The starting design is an antibody Fv modelled against a putative zinc ribbon domain-containing protein.

Target sequence: MEIAHRCQSCGMPLGTGFYGSDEAEKDVSDYCRFCFQQGEFTNKDLTLEQMIQTSVDHMKKELHFSEEKAKELTQTTIPHLKRWKK

Starting design: VH: QITLKESGPTLVKPTQTLTLTCTFSGFSMITDVVGVSWIRQPPGKALEWLALIMYFDKKANNPSLKSRLTVTKDTSKNQVVLTMTNMDPVDTATYYCARVNDYGTFDYWGQGTLVTVSS VL: DIQMTQSPSSLSTSVGDRVTITCRASQGISNKLAWYQQKPGKAPKLLIYEASKLQSGVASRFSGSGSGTDFTFTISSLQPEDVATYFCQQRARLSYTFGQGTKLEIK

Every structure and binding effect here comes from computation, with nothing measured. Numbering runs sequentially along each chain; binder residues carry VH or VL, and all others belong to the target.

The Fv sits mostly on target loops. CDR-H2 covers a hydrophobic patch of Met12, Pro13, Phe18 and Phe34, while CDR-H3 hydrogen bonds to the backbone of Gly17. VL Lys32 and VL Arg93 form salt bridges with Asp27 and Glu25 respectively, and framework VH Lys73 pairs with Glu62.

## Trial 1: VH M54F/K58T

In CDR-H2, VH Met54 rests against Phe18 and Phe34, and VH Lys58 against Cys10 and Phe34. When it comes to M54F/K58T, predicted binding gets much worse. The variant has no reliable placement, so contacts cannot explain the loss. A rigid ring and a short branched side chain may fit poorly in place of two flexible ones.

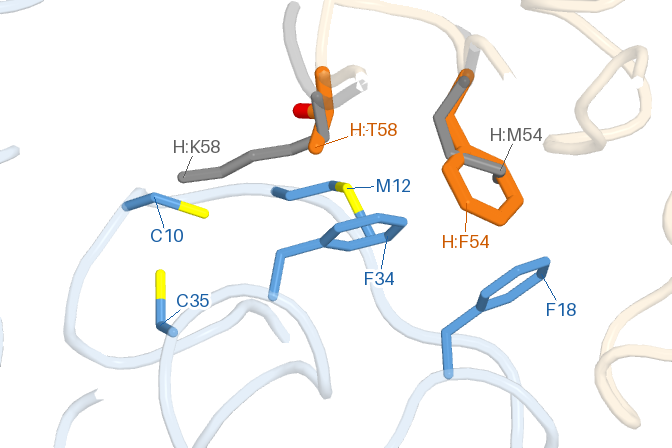
VH M54F/K58T laid onto the earlier pose near Cys10, Phe18 and Phe34, with old side chains gray, new ones orange and target residues blue. These views use one predicted model apiece and draw its polar contacts as dashes; the text goes by what most predictions agree on, which may be fewer bonds.

## Trial 2: VL A92Y/Y96F

CDR-L3 is changed by A92Y/Y96F, where VL Ala92 grazes Glu25 and Arg33 and VL Tyr96 has no consistent target contact. What follows is a large predicted impairment. No dependable pose emerges. Tyrosine may be too bulky at VL 92, though the hydroxyl lost at VL 96 could also matter.

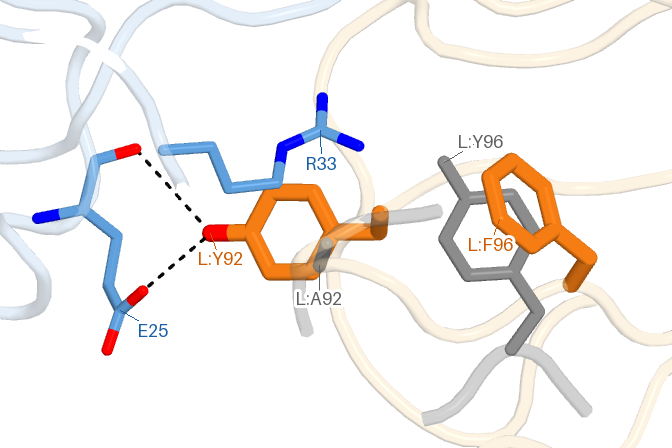
VL A92Y/Y96F with target Glu25 and Arg33.

## Trial 3: VH M54Q, VL L94V

VH Met54 and VL Leu94 both lie against Phe34, and the methionine also meets Phe18. M54Q/L94V leaves the Fv a much weaker predicted binder. Its placement is uncertain, but a polar amide and a shorter aliphatic side chain plausibly cover these aromatic rings less well.

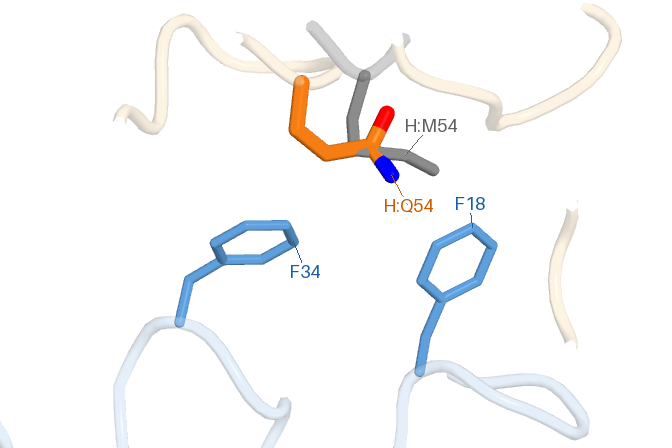
VH M54Q with target Phe18 and Phe34.

## Trial 4: VH M54F, VL L94Y

The same two neighbours of Phe34 now become aromatic. With M54F/L94Y, computed binding gets worse. Again there is no trustworthy pose to interpret, although the added rings may crowd the patch.

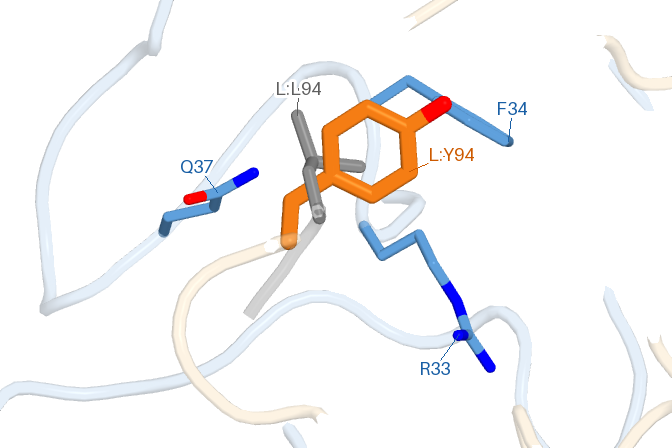
VL L94Y with target Arg33, Phe34 and Gln37.

## Trial 5: VH Y55Q/K59M

CDR-H2 is changed by Y55Q/K59M, where VH Tyr55 leans on Pro13 and VH Lys59 only brushes Phe34. What follows for predicted binding is enhancement, and this becomes the working design.

Both new side chains touch the target only lightly. However, VH Val33 gains contact with Leu14 and Phe18, and VH Phe56 with Gly11. The pair may help by letting neighbouring residues settle closer.

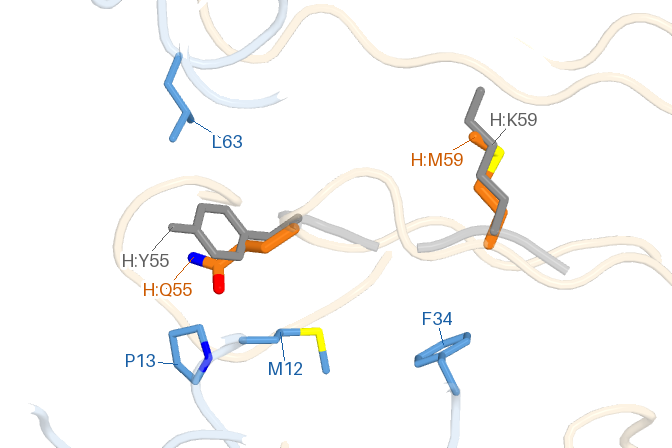
VH Y55Q/K59M with target Met12, Pro13 and Phe34.

## Trial 6: VH M54V, VL R91S

VH Met54 now contacts Met12, Phe18 and Phe34. VL Arg91 hydrogen bonds through its backbone to Arg33, despite their like charges. M54V/R91S leaves a far weaker binder in the prediction. No pose is well defined. Valine may be too short to span the patch, and any relief of charge repulsion fails to rescue the pair.

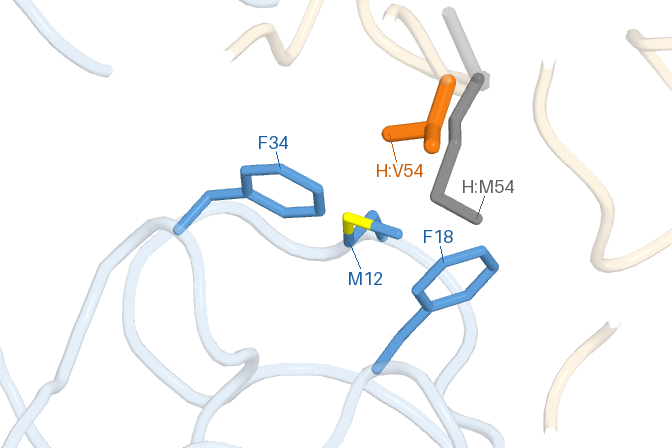
VH M54V with target Met12, Phe18 and Phe34.

## Trial 7: VH M59D, VL R93Y

VH Met59 skims Phe34, while VL Arg93 lies along Glu25 and Gln38, forming a salt bridge with the former. As for M59D/R93Y, modelled binding gets worse. VL Tyr93 still meets Glu25 but cannot pair with its charge, a likely cost. VH Asp59 remains at the edge of Phe34, where a carboxylate may also be unwelcome.

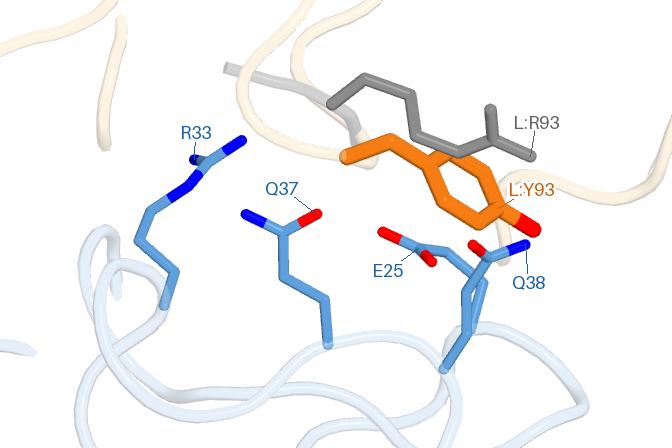
VL R93Y with target Glu25, Arg33 and Gln38.

## Trial 8: VH D102E/G104A

CDR-H3 is changed by D102E/G104A. VH Asp102 makes backbone-to-backbone hydrogen bonds with Thr16 and Gly17, and VH Gly104 hardly reaches Gly17. The predicted result is enhanced binding, and both mutations join the working design.

VH Glu102 keeps those bonds, and VH Ala104 nestles against Gly17 and Phe18, while VH Val33 loses Phe18. The added methyl may fill a small gap or steady the loop, though its effect is not isolated.

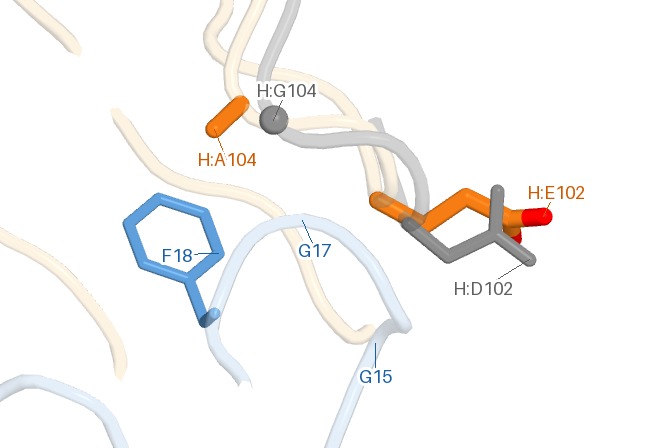
VH D102E/G104A with target Gly15, Gly17 and Phe18.

## Trial 9: VH V33L/K58P

VH Val33, in CDR-H1, sits against Pro13, and VH Lys58 stretches across Cys10, Met12 and Phe34. V33L/K58P is expected to leave a much weaker binder. Without a reliable pose the cause is open: proline could distort CDR-H2, or leucine could crowd Pro13.

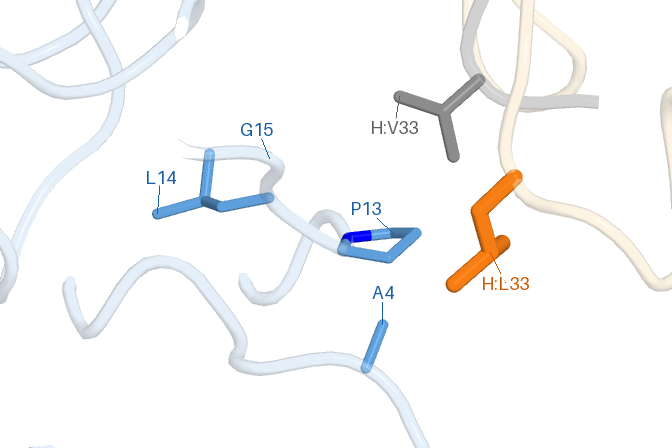
VH V33L with target Pro13, Leu14 and Gly15.

## Trial 10: VH Y103S, VL R91Q

VH Tyr103 lightly touches Thr16 and Gly17. VL Arg91, still near Arg33, now rests on Gly17 and hydrogen bonds to its backbone. When it comes to Y103S/R91Q, predicted binding gets worse.

VH Ser103 stays peripheral, and VL Gln91 gives up Gly17 for a backbone hydrogen bond to Arg33. VL Lys32 shifts its hydrogen bond from Glu25 to Thr16, and VL Ala92 loses its packing against Glu25. These losses seem to outweigh removing a like-charge pair.

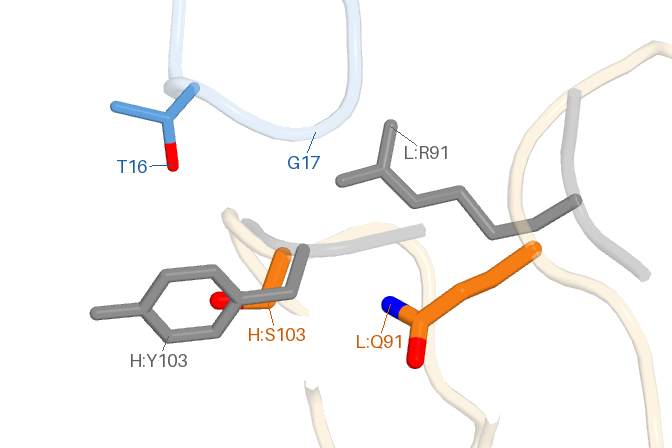
VH Y103S and VL R91Q with target Thr16 and Gly17.

## Trial 11: VH M54I/K58L

The binder is changed by M54I/K58L, where VH Met54 covers Phe18 and Phe34, and VH Lys58 covers Cys10, Met12 and Phe34. Essentially no net effect on binding is predicted, so the working design stays.

VH Ile54 keeps both rings and adds Met12, while VH Leu58 keeps Met12 and Phe34 but loses Cys10. Aliphatic side chains of this size apparently preserve the coverage.

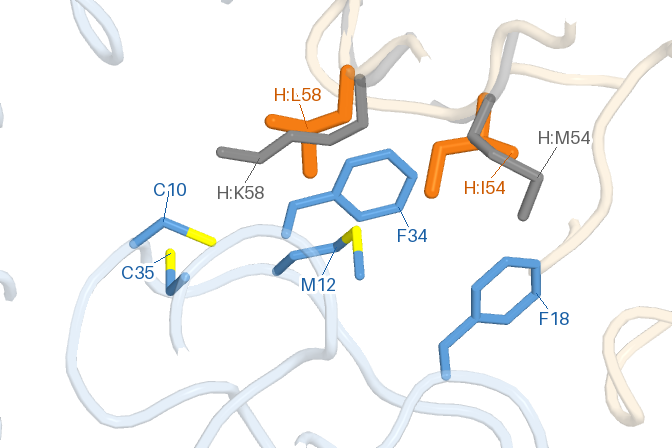
VH M54I/K58L with target Cys10, Met12, Phe18 and Phe34.

## Trial 12: VH D57Y, VL S30T

VH Asp57 lies near the similarly charged Glu62, and VL Ser30, in CDR-L1, grazes Glu25. D57Y/S30T leaves an about equally good predicted binder and is not carried forward. VH Tyr57 rests against Glu62, and VL Thr30 brushes Ala24, Glu25 and Lys26. The contacts do not explain why removing the repulsion brings no gain.

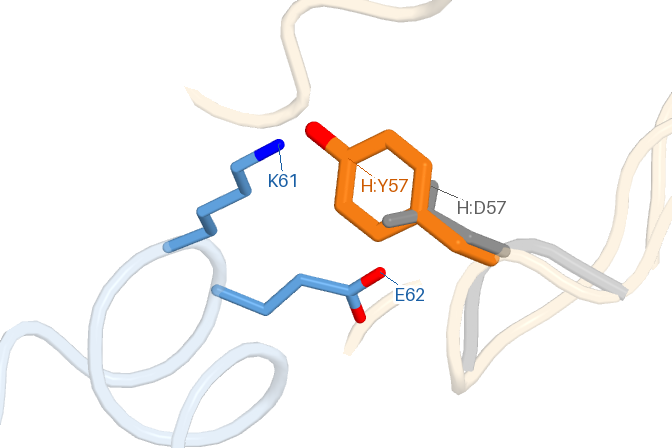
VH D57Y with target Lys61 and Glu62.

## Trial 13: VH F56D, VL A92G

VH Phe56 fits against Gly11, Met12, Pro13 and the helical His58, while VL Ala92 meets Glu25. With F56D/A92G, computed binding gets far worse.

VH Asp56 retains only Met12, VL Gly92 merely brushes Arg33, and VL Lys32 loses its hydrogen bond to Glu25. New contacts, including a hydrogen bond from VH Asp57 to His58, do not compensate. Trading a ring for a charge on a largely nonpolar surface probably contributes.

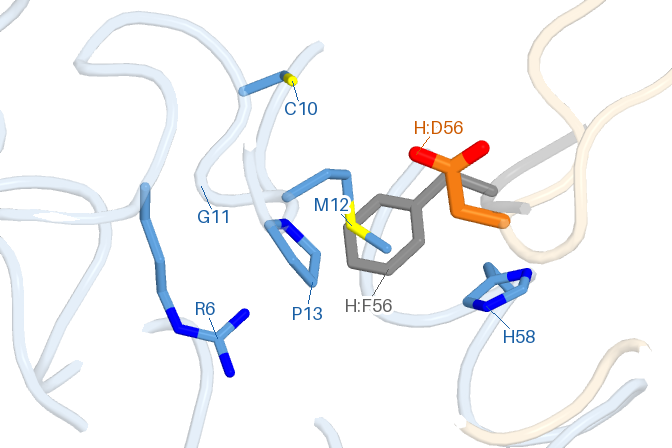
VH F56D with target Gly11, Met12, Pro13 and His58.

## Trial 14: VL S30N/A92L

The light chain is changed by S30N/A92L, where VL Ser30 only just reaches Glu25 and VL Ala92 lies against it. What follows is a predicted enhancement, and the working design takes both mutations.

VL Asn30 hydrogen bonds to the Glu25 backbone as VL Lys32 gives up that role, and VL Leu92 keeps the contact with Glu25. Together, the longer side chains may fit this strand more closely.

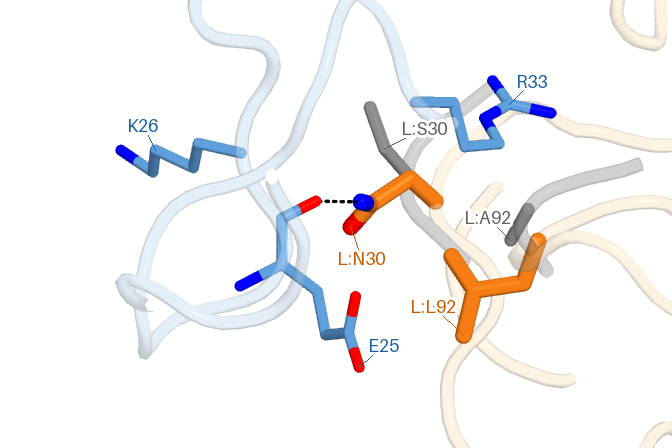
VL S30N/A92L with target Glu25, Lys26 and Arg33.

## Trial 15: VH Q55Y, VL L92H

VH Gln55 skims Met12 and Pro13, and VL Leu92 rests on Glu25. Q55Y/L92H leaves a weaker predicted binder.

The restored VH Tyr55 contacts Pro13 and His58, but VH Phe56 loses Gly11 and Pro13, and VH Leu52 loses Phe34. VL His92 makes no lasting contact, although VL Arg93 gains packing against Glu25. The tyrosine may displace its neighbour, and histidine may be a poor substitute for leucine.

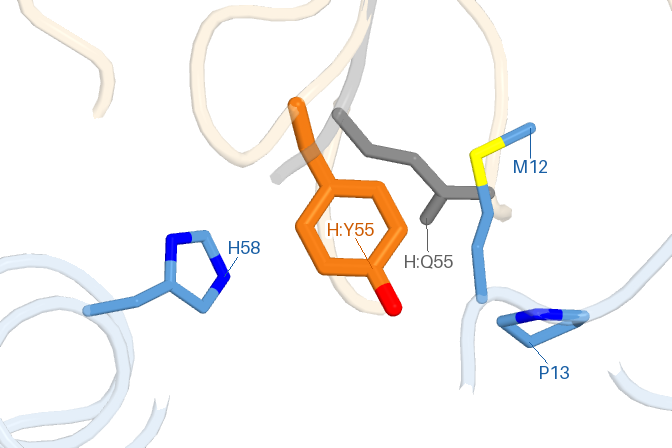
VH Q55Y with target Met12, Pro13 and His58.

## The final design

The best design comes from trial 14 and carries VH Y55Q/K59M/D102E/G104A and VL S30N/A92L. It is predicted to bind far better than the start, with a confidently modelled interface.

Final sequence: VH: QITLKESGPTLVKPTQTLTLTCTFSGFSMITDVVGVSWIRQPPGKALEWLALIMQFDKMANNPSLKSRLTVTKDTSKNQVVLTMTNMDPVDTATYYCARVNEYATFDYWGQGTLVTVSS VL: DIQMTQSPSSLSTSVGDRVTITCRASQGINNKLAWYQQKPGKAPKLLIYEASKLQSGVASRFSGSGSGTDFTFTISSLQPEDVATYFCQQRLRLSYTFGQGTKLEIK

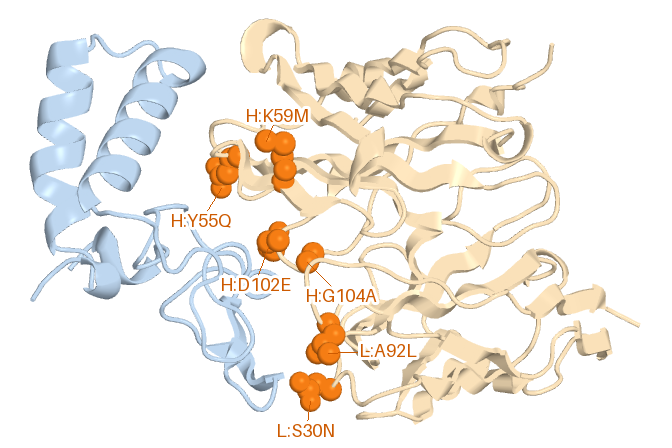
The final complex, with the target pale blue, the binder pale orange and side chains that differ from the start as orange spheres.

## What this target wants

Mutations come in pairs throughout, so preferences at single positions are inferences. On the hydrophobic patch, the predictions favor phenylalanine at VH 56, methionine or isoleucine at VH 54, and lysine or leucine at VH 58, supported by VH Val33, VH Leu52, VH Val100 and VL Leu94. Beside these, they favor glutamine at VH 55 together with methionine at VH 59.

Around Gly17, they favor VH Glu102 with its backbone hydrogen bond, a small alanine at VH 104, and VL Arg91 despite the nearby Arg33. Glu25 is best met by asparagine at VL 30, leucine at VL 92 and arginine at VL 93, while VL Lys32 and VH Lys73 keep their salt bridges to Asp27 and Glu62.

The predictions disfavor pairs that put an aromatic, polar or shorter side chain at VH 54, aspartate at VH 56 or VH 59, proline at VH 58, or tyrosine, histidine or glycine at VL 92. No pair that removes a like-charge contact improves predicted binding.